# Redesigning a nanobody against a Sphingomonas I78 family peptidase inhibitor

The target, an I78 family peptidase inhibitor from Sphingomonas: MTRLTPLVATGALLLVGCATLGKPAAPQPVCSADELTDYIGKPATAKLGEDIMQASGAKILQWIQPGQMVTMDFRADRLRVRLGPDNKVASANCG

The starting nanobody: DVQLQASGGGSVQAGGSLRLSCVASQNILSFNFMGWYRQVPGSQRERVALILIHSALYAGSVEGRFTISRDNAKNSIYLQMNNLKPEDSAVYYCRARNNYDYWGQGTQVTVSS

Co-folded model of the target and the binder:
Amino acid sequence: MTRLTPLVATGALLLVGCATLGKPAAPQPVCSADELTDYIGKPATAKLGEDIMQASGAKILQWIQPGQMVTMDFRADRLRVRLGPDNKVASANCG
Amino acid sequence: DVQLQASGGGSVQAGGSLRLSCVASQNILSFNFMGWYRQVPGSQRERVALILIHSALYAGSVEGRFTISRDNAKNSIYLQMNNLKPEDSAVYYCRARNNYDYWGQGTQVTVSS
Repeated sequence: MTRLTPLVATGALLLVGCATLGKPAAPQPVCSADELTDYIGKPATAKLGEDIMQASGAKILQWIQPGQMVTMDFRADRLRVRLGPDNKVASANCG
Repeated sequence: DVQLQASGGGSVQAGGSLRLSCVASQNILSFNFMGWYRQVPGSQRERVALILIHSALYAGSVEGRFTISRDNAKNSIYLQMNNLKPEDSAVYYCRARNNYDYWGQGTQVTVSS
């Protein structure tokens, strides 16, 4: 959800008119985790990895084991999927 | 430019079944995913089911009762809804996403007790 918008939203009152109905579909971010909550609790398999990358749009998938150290960098096209001790998805976030 | 047309809604008694269909105006393999959402007046749209390359995902409230499926030759997805309950009553929308997010016009499902 990027917050790149909060301030500009106020100044855009003028464009509120008919734009929303002409189907001005906004481009989606490269990676989005918005539709991934139903993966929580699912076993981490190669097939799940392919599905979750497709659903998120991510170009890079990083599985993170319990207690695994990860870099503190940000990548807009990476999905980080954290696993529980039972090898099930605990969380999925872009970055 | 992408059209999604949902159909198959109607009225049924609790315990009944309905099958929804959504036809896309282009090859559905070009989308990252497709799915079904539903909305009751005054509430936000909620995800019911998504269909992906290898699997389907379901909201907990419908798992075991609803099945999403795909027919690539007909550019269509379907939602088989079994054991319907009054709380399943809503407008059901088809969604498809690639670099853009597309929604169909919806089809009403009404389940009476």

The site combined a target loop around Ala25 to Pro29, an acidic patch at Glu35 and Asp38, and a helix bearing Lys47, Glu50, Asp51, Gln54 and Ala55. The nanobody's CDR3 lay along the loop, its CDR1 and CDR2 met the helix, and its Tyr37, Arg47 and Arg95 faced the acidic patch. Numbering is sequential along each chain, not an antibody scheme, and every substitution is in the binder.

All structures and binding outcomes here were predicted by computer, and none was measured.

1. I53R+N98G changed Ile53 in CDR2, which lay against target Gln54 and made a backbone hydrogen bond to target Asp51, and Asn98 in CDR3, which grazed target Gln28. Next to the starting design, this variant was predicted to bind better, and it became the running best. Arg53 moved its backbone bond to target Gln54, and binder Tyr102 reached target Ala25. Arginine may suit the acidic helix, but neither substitution was tested alone.

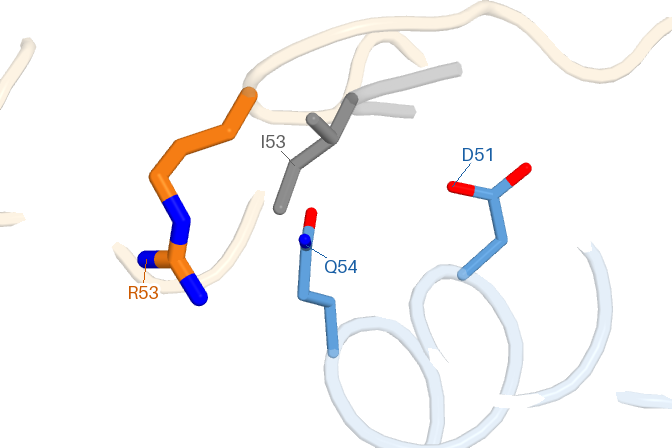
I53R beside target Asp51 and Gln54, with the old side chain gray, the new one orange and the target's residues blue. Here and below, any dashes link polar atoms that lie close in one sampled model; the description keeps to bonds found in a majority of the models.

2. R53F+Y58F+N99K+D101Y replaced Arg53 at target Gln54, Tyr58 at the edge of target Asp38, and Asn99 and Asp101 at target Gln28. The predicted effect on binding was likely negative. Positions 53, 99 and 101 kept their contacts, but the pose shifted and binder Tyr37 and Arg47 stopped packing against target Glu35, a possible source of the cost.

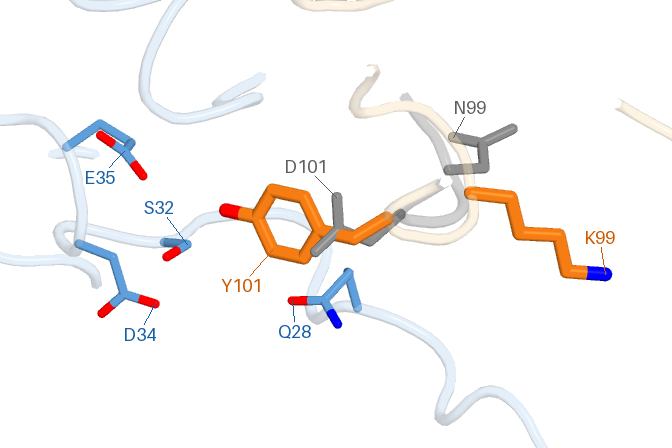
D101Y and N99K near target Gln28, Ser32, Asp34 and Glu35, with the old binder laid onto the new pose.

3. H54W enlarged a CDR2 histidine that made a backbone hydrogen bond to target Lys47. One would expect this variant to bind more weakly than the running best. Trp54 lost that bond and only brushed target Glu50, suggesting that the bigger ring found no good seat in this version of the loop.

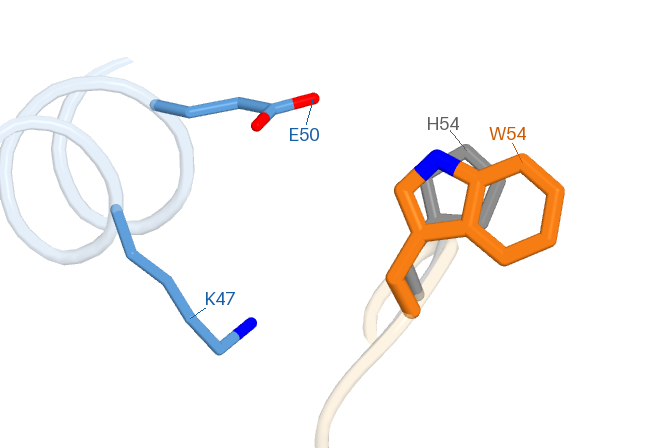
H54W with target Lys47 and Glu50.

4. Y58N+G98Y+Y100L+D101H altered Tyr58, near target Asp38, and much of CDR3, where Tyr100 covered target Ala25, Ala26 and Pro27 while Gly98 and Asp101 bordered target Gln28. Next to the running best, the variant bound worse in the model. Leu100 moved to target Gln28, and binder Asn99 lost its backbone bond there, so CDR3 probably fitted the loop less well.

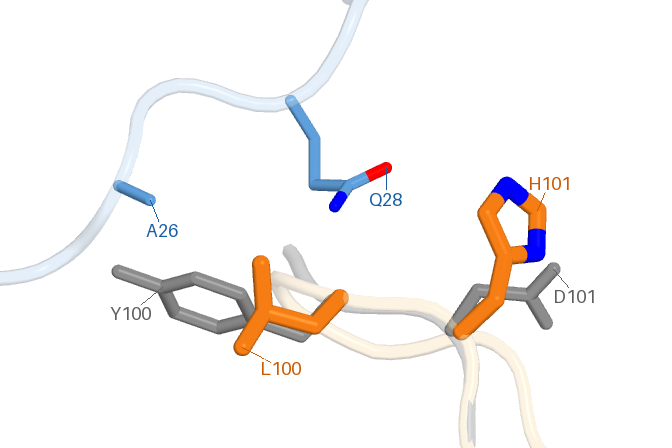
Y100L and D101H near target Ala26 and Gln28, with the old binder laid onto the new pose.

5. S55G removed the CDR2 side chain that hydrogen-bonded to target Asp51. The computed binding outlook was likely neutral, and the running best stayed. Gly55 only skimmed target Lys47, so the serine's bond seemed dispensable.

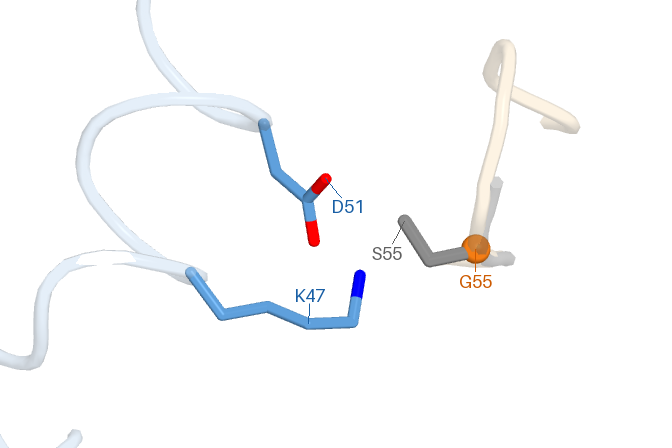
S55G with target Lys47 and Asp51.

6. N99G stripped the side chain from Asn99, whose backbone paired with that of target Gln28. One would expect binding just as tight as the running best's, and the substitution was not kept. Gly99 preserved the hydrogen bond, which needs no side chain.

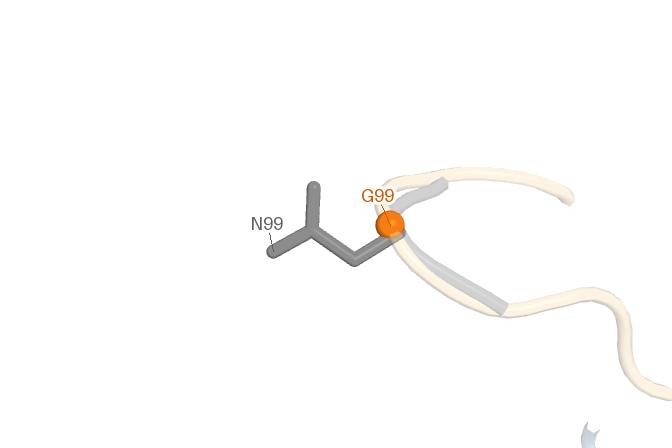
N99G, with no target residue close enough to be drawn.

7. S55H put a ring in place of the serine bonded to target Asp51. Next to the running best, predicted binding was worse. The model could not place this variant reliably. Since glycine had been tolerated, histidine may simply have been too bulky so close to the helix.

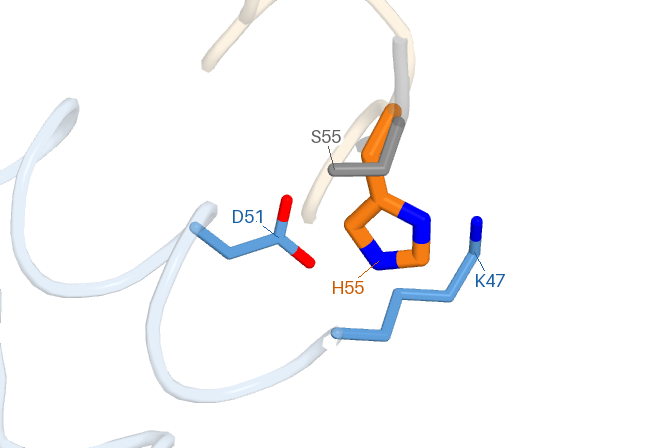
S55H with target Lys47 and Asp51.

8. D101S exchanged the CDR3 aspartate resting on target Gln28 for a smaller, uncharged residue. The predicted outlook was likely positive, and this became the running best. Ser101 kept the contact, and binder Arg95 gained a hydrogen bond to target Gln28. A compact neutral side chain perhaps let its neighbors settle around the glutamine.

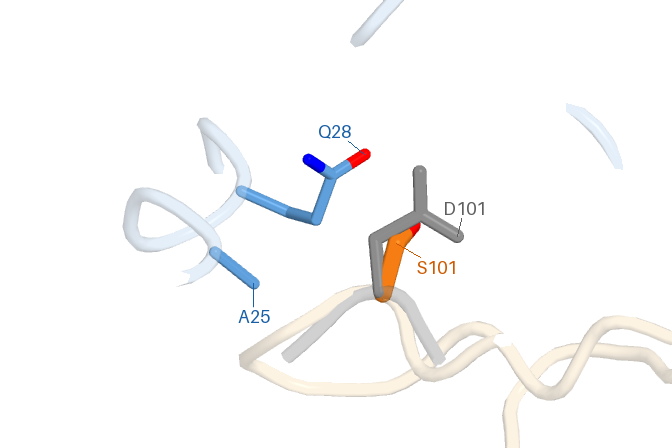
D101S with target Ala25 and Gln28.

9. Y100T+S101H replaced the tyrosine spanning target Ala25 to Pro27 and the serine against target Gln28. One would expect far weaker binding than the running best's. Neither new residue held a lasting contact, and binder Arg95 and Asn99 lost their bonds to target Gln28. CDR3 appeared to have lost much of its hold on the loop.

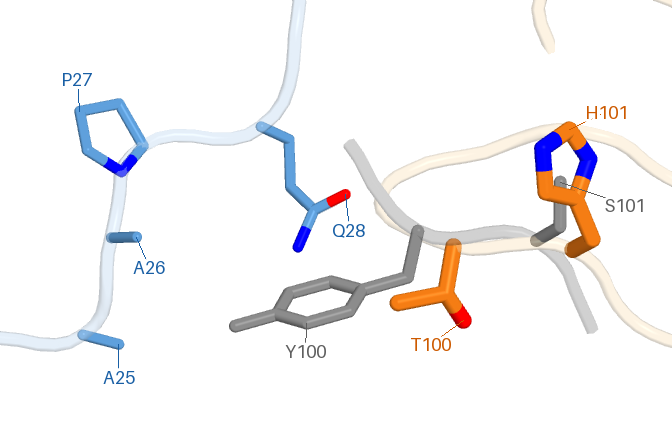
Y100T and S101H with target Ala25, Ala26, Pro27 and Gln28.

10. F33R+R95H+R97H+N99M changed Phe33, which lay on target Glu35 and Ala55, and Arg95, salt-bridged to that glutamate. It also changed Arg97 and Asn99, hydrogen-bonded to the backbone of target Pro29 and Gln28 respectively. Next to the running best, the variant was predicted to bind far worse. No dependable pose emerged, plausibly because so much of the interface changed at once.

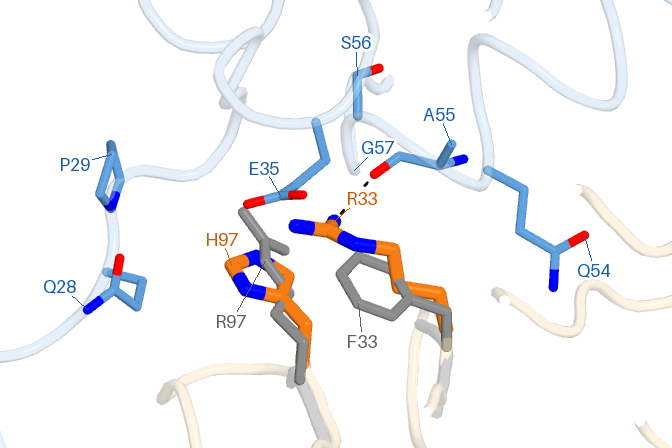
F33R and R97H with target residues including Gln28, Pro29, Glu35 and Ala55.

11. R95S shortened the CDR3 arginine that formed a salt bridge with target Glu35 and a hydrogen bond with target Gln28. The modelled effect on binding was likely negative. Ser95 reached neither, and binder Arg97 lost its bond to target Pro29. Added contacts along the helix did not compensate, suggesting that arginine's length and charge mattered here.

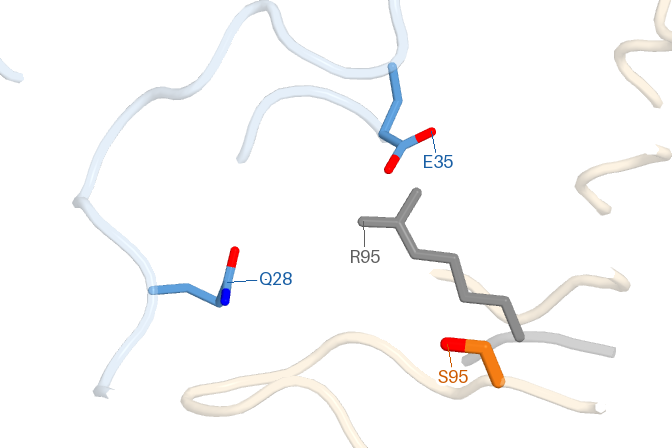
R95S with target Gln28 and Glu35.

12. Y100L changed only the tyrosine lying across target Ala25, Ala26 and Pro27. One would expect this variant to bind more weakly than the running best. Leu100 retained just Ala25 of that stretch, and the hydrogen bonds around target Gln28 rearranged. A broad aromatic ring probably covers this alanine and proline surface better than a branched side chain does.

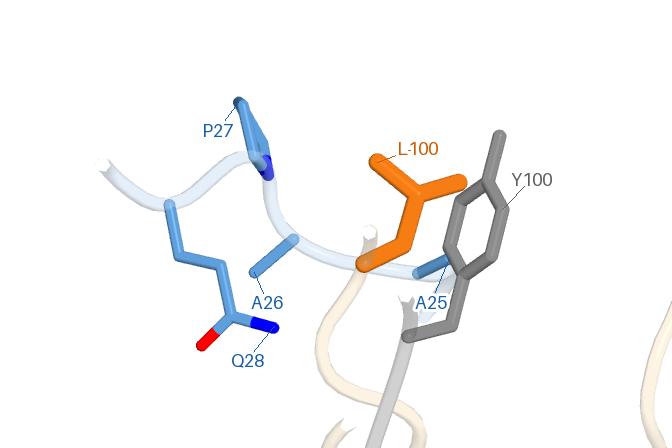
Y100L with target Ala25, Ala26, Pro27 and Gln28.

13. L50P+S55E+Y58G+S101N replaced Leu50 against target Glu35, Ser55 at target Asp51, Tyr58 near target Asp38 and Ser101 on target Gln28. Next to the running best, computed binding was far worse. With no trustworthy pose, the cause was unclear, though proline could have distorted the strand entering CDR2 and glutamate could have repelled target Asp51.

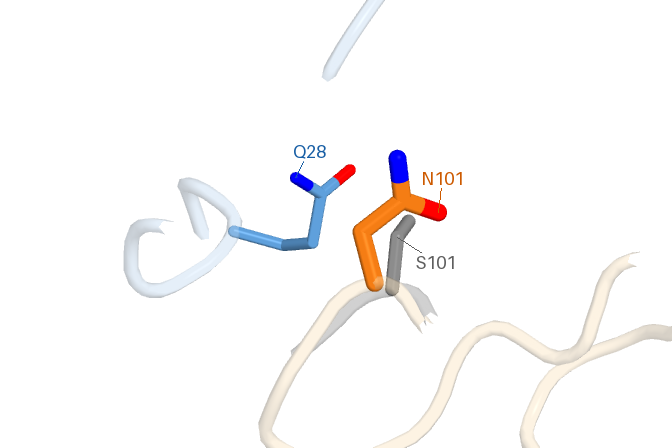
S101N near target Gln28, with the variant laid onto the earlier design's pose.

14. S55D+S101N changed the serines at target Asp51 and Gln28. The predicted binding outlook was strongly negative. Asn101 hydrogen-bonded to target Gln28 and Asp55 formed a salt bridge with target Lys47, but Asp55 also pressed against the like-charged target Asp51. Repulsion may have outweighed the gains, and binder Arg47 and Leu52 lost contacts as well.

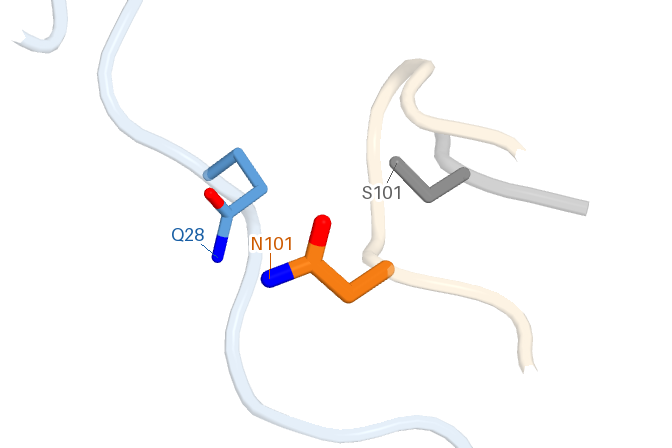
S101N with target Gln28.

15. H54V+Y58G+R97V+S101Q altered His54 and Tyr58, both now only lightly in contact with the target, along with Arg97 at target Gln28 and Pro29 and Ser101 at target Gln28. One would expect much weaker binding than the running best's. The pose was too uncertain to read. Valine cannot make arginine's side-chain hydrogen bonds, but that was only one possible cause.

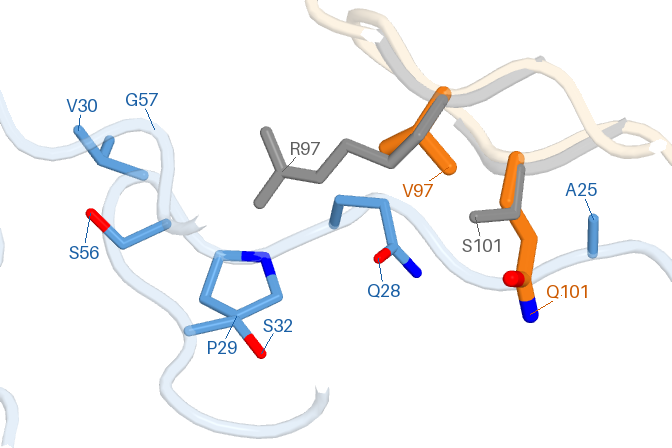
R97V and S101Q near target residues including Ala25, Gln28 and Pro29, with the variant laid onto the earlier design's pose.

16. L57D+N99P replaced the CDR2 leucine nestled against target Asp38 and Tyr39, and the asparagine paired with target Gln28. Next to the running best, the variant bound worse in the prediction. Pro99 kept the backbone bond. Asp57 traded packing for a hydrogen bond to target Tyr39, and binder Arg47 lost its bond to target Thr37. An acid may be a poor substitute for leucine beside this acidic patch.

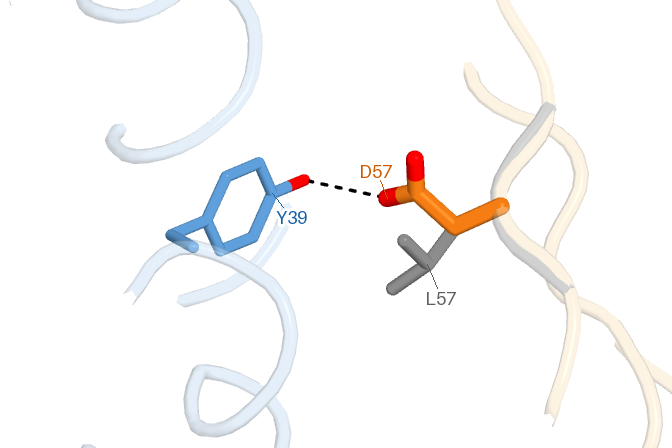
L57D beside target Tyr39, with the old binder laid onto the new pose.

17. G98N+N99G swapped neighbors in CDR3, where Gly98 grazed target Gln28 and Asn99 bonded to its backbone. The computed outlook was likely negative. The pose shifted, and both Gly99 and binder Arg95 lacked the earlier bonds to target Gln28. N99G alone had been tolerated in an earlier design, so the combination may have changed the loop's shape.

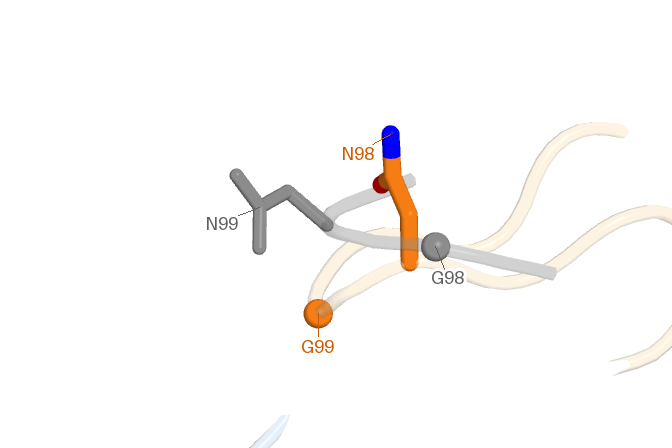
N99G and G98N, with no target residue close enough to be drawn.

18. N32L+H54W+S55G+S101T changed Asn32 in CDR1, which skimmed target Gln54 and Gly57, and His54, which skimmed target Lys47 and Gln54. It also replaced the serines at target Asp51 and Gln28. One would expect tighter binding than the running best's, and this variant took its place. Leu32 packed against target Gln54, and Thr101 added a backbone bond to target Ala26. Trp54 lay across target Lys47, Glu50 and Asp51 and hydrogen-bonded to Glu50, while the backbone at binder positions 53 to 55 bonded to target Asp51. Gly55 may have made room for the tryptophan that had fared poorly alone, though no variant isolated that pairing.

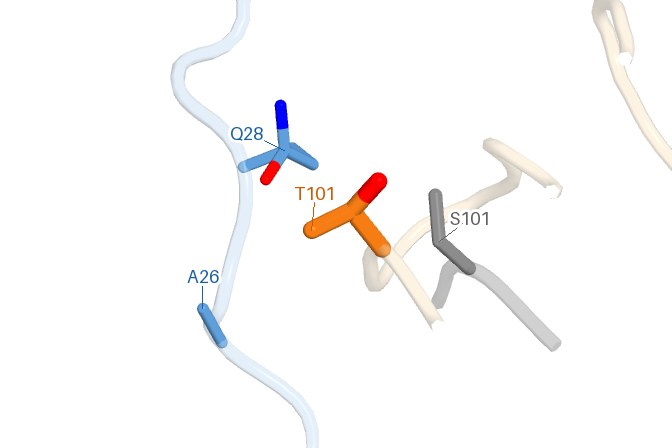
S101T with target Ala26 and Gln28.

19. A59K+G98N changed Ala59 in CDR2 and Gly98 in CDR3, on the fringes of target Asp38 and Gln28 respectively. Next to the running best, the variant was predicted to bind equally well, and it was not kept. Both new residues stayed peripheral, and Lys59 formed no salt bridge, which may explain the lack of change.

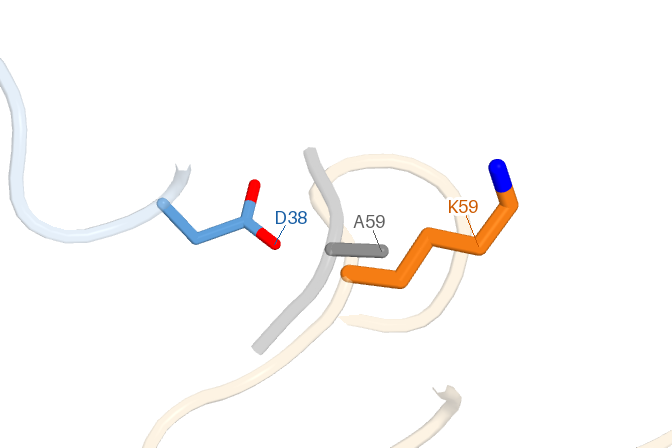
A59K with target Asp38.

The best design overall was variant 18, which differed from the start by N32L+I53R+H54W+S55G+N98G+D101T. It was predicted to bind far better than the starting nanobody, with a confidently modelled interface.

Its sequence: DVQLQASGGGSVQAGGSLRLSCVASQNILSFLFMGWYRQVPGSQRERVALILRWGALYAGSVEGRFTISRDNAKNSIYLQMNNLKPEDSAVYYCRARGNYTYWGQGTQVTVSS

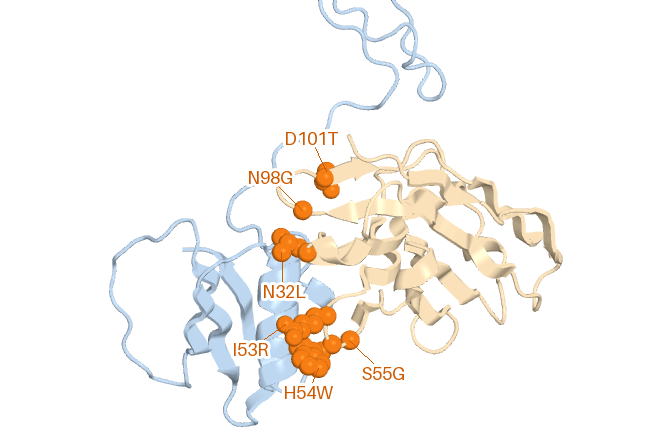
The final complex, with the target pale blue, the binder pale orange and side chains that differ from the start as orange spheres.

Along the target's Ala25 to Pro29 loop, the predictions favor a broad aromatic like Tyr100 and a small, neutral serine or threonine at binder position 101. Binder position 99 contributes through its backbone, while Arg97 reaches target Gln28 and Pro29. At the acidic patch, they favor keeping binder Arg95 on target Glu35. Binder Tyr37 and Arg47, never substituted, also engage that patch, and Leu57 provides nonpolar packing against target Asp38 and Tyr39.

On the helix, the favored arrangement has binder Leu32, Phe33 and Leu52 packed around target Gln54 and Ala55, Arg53 salt-bridged to target Glu50, and the CDR2 backbone bonded to target Asp51. Binder position 55 is best kept to glycine or serine, and Trp54 was favored only in the combination that included Gly55.

The predictions argue against bulk at binder position 55 and against shrinking Arg95 or Tyr100. Acids at binder positions 55 and 57, and larger residues at 101, also look unpromising, although those were tested only alongside other substitutions.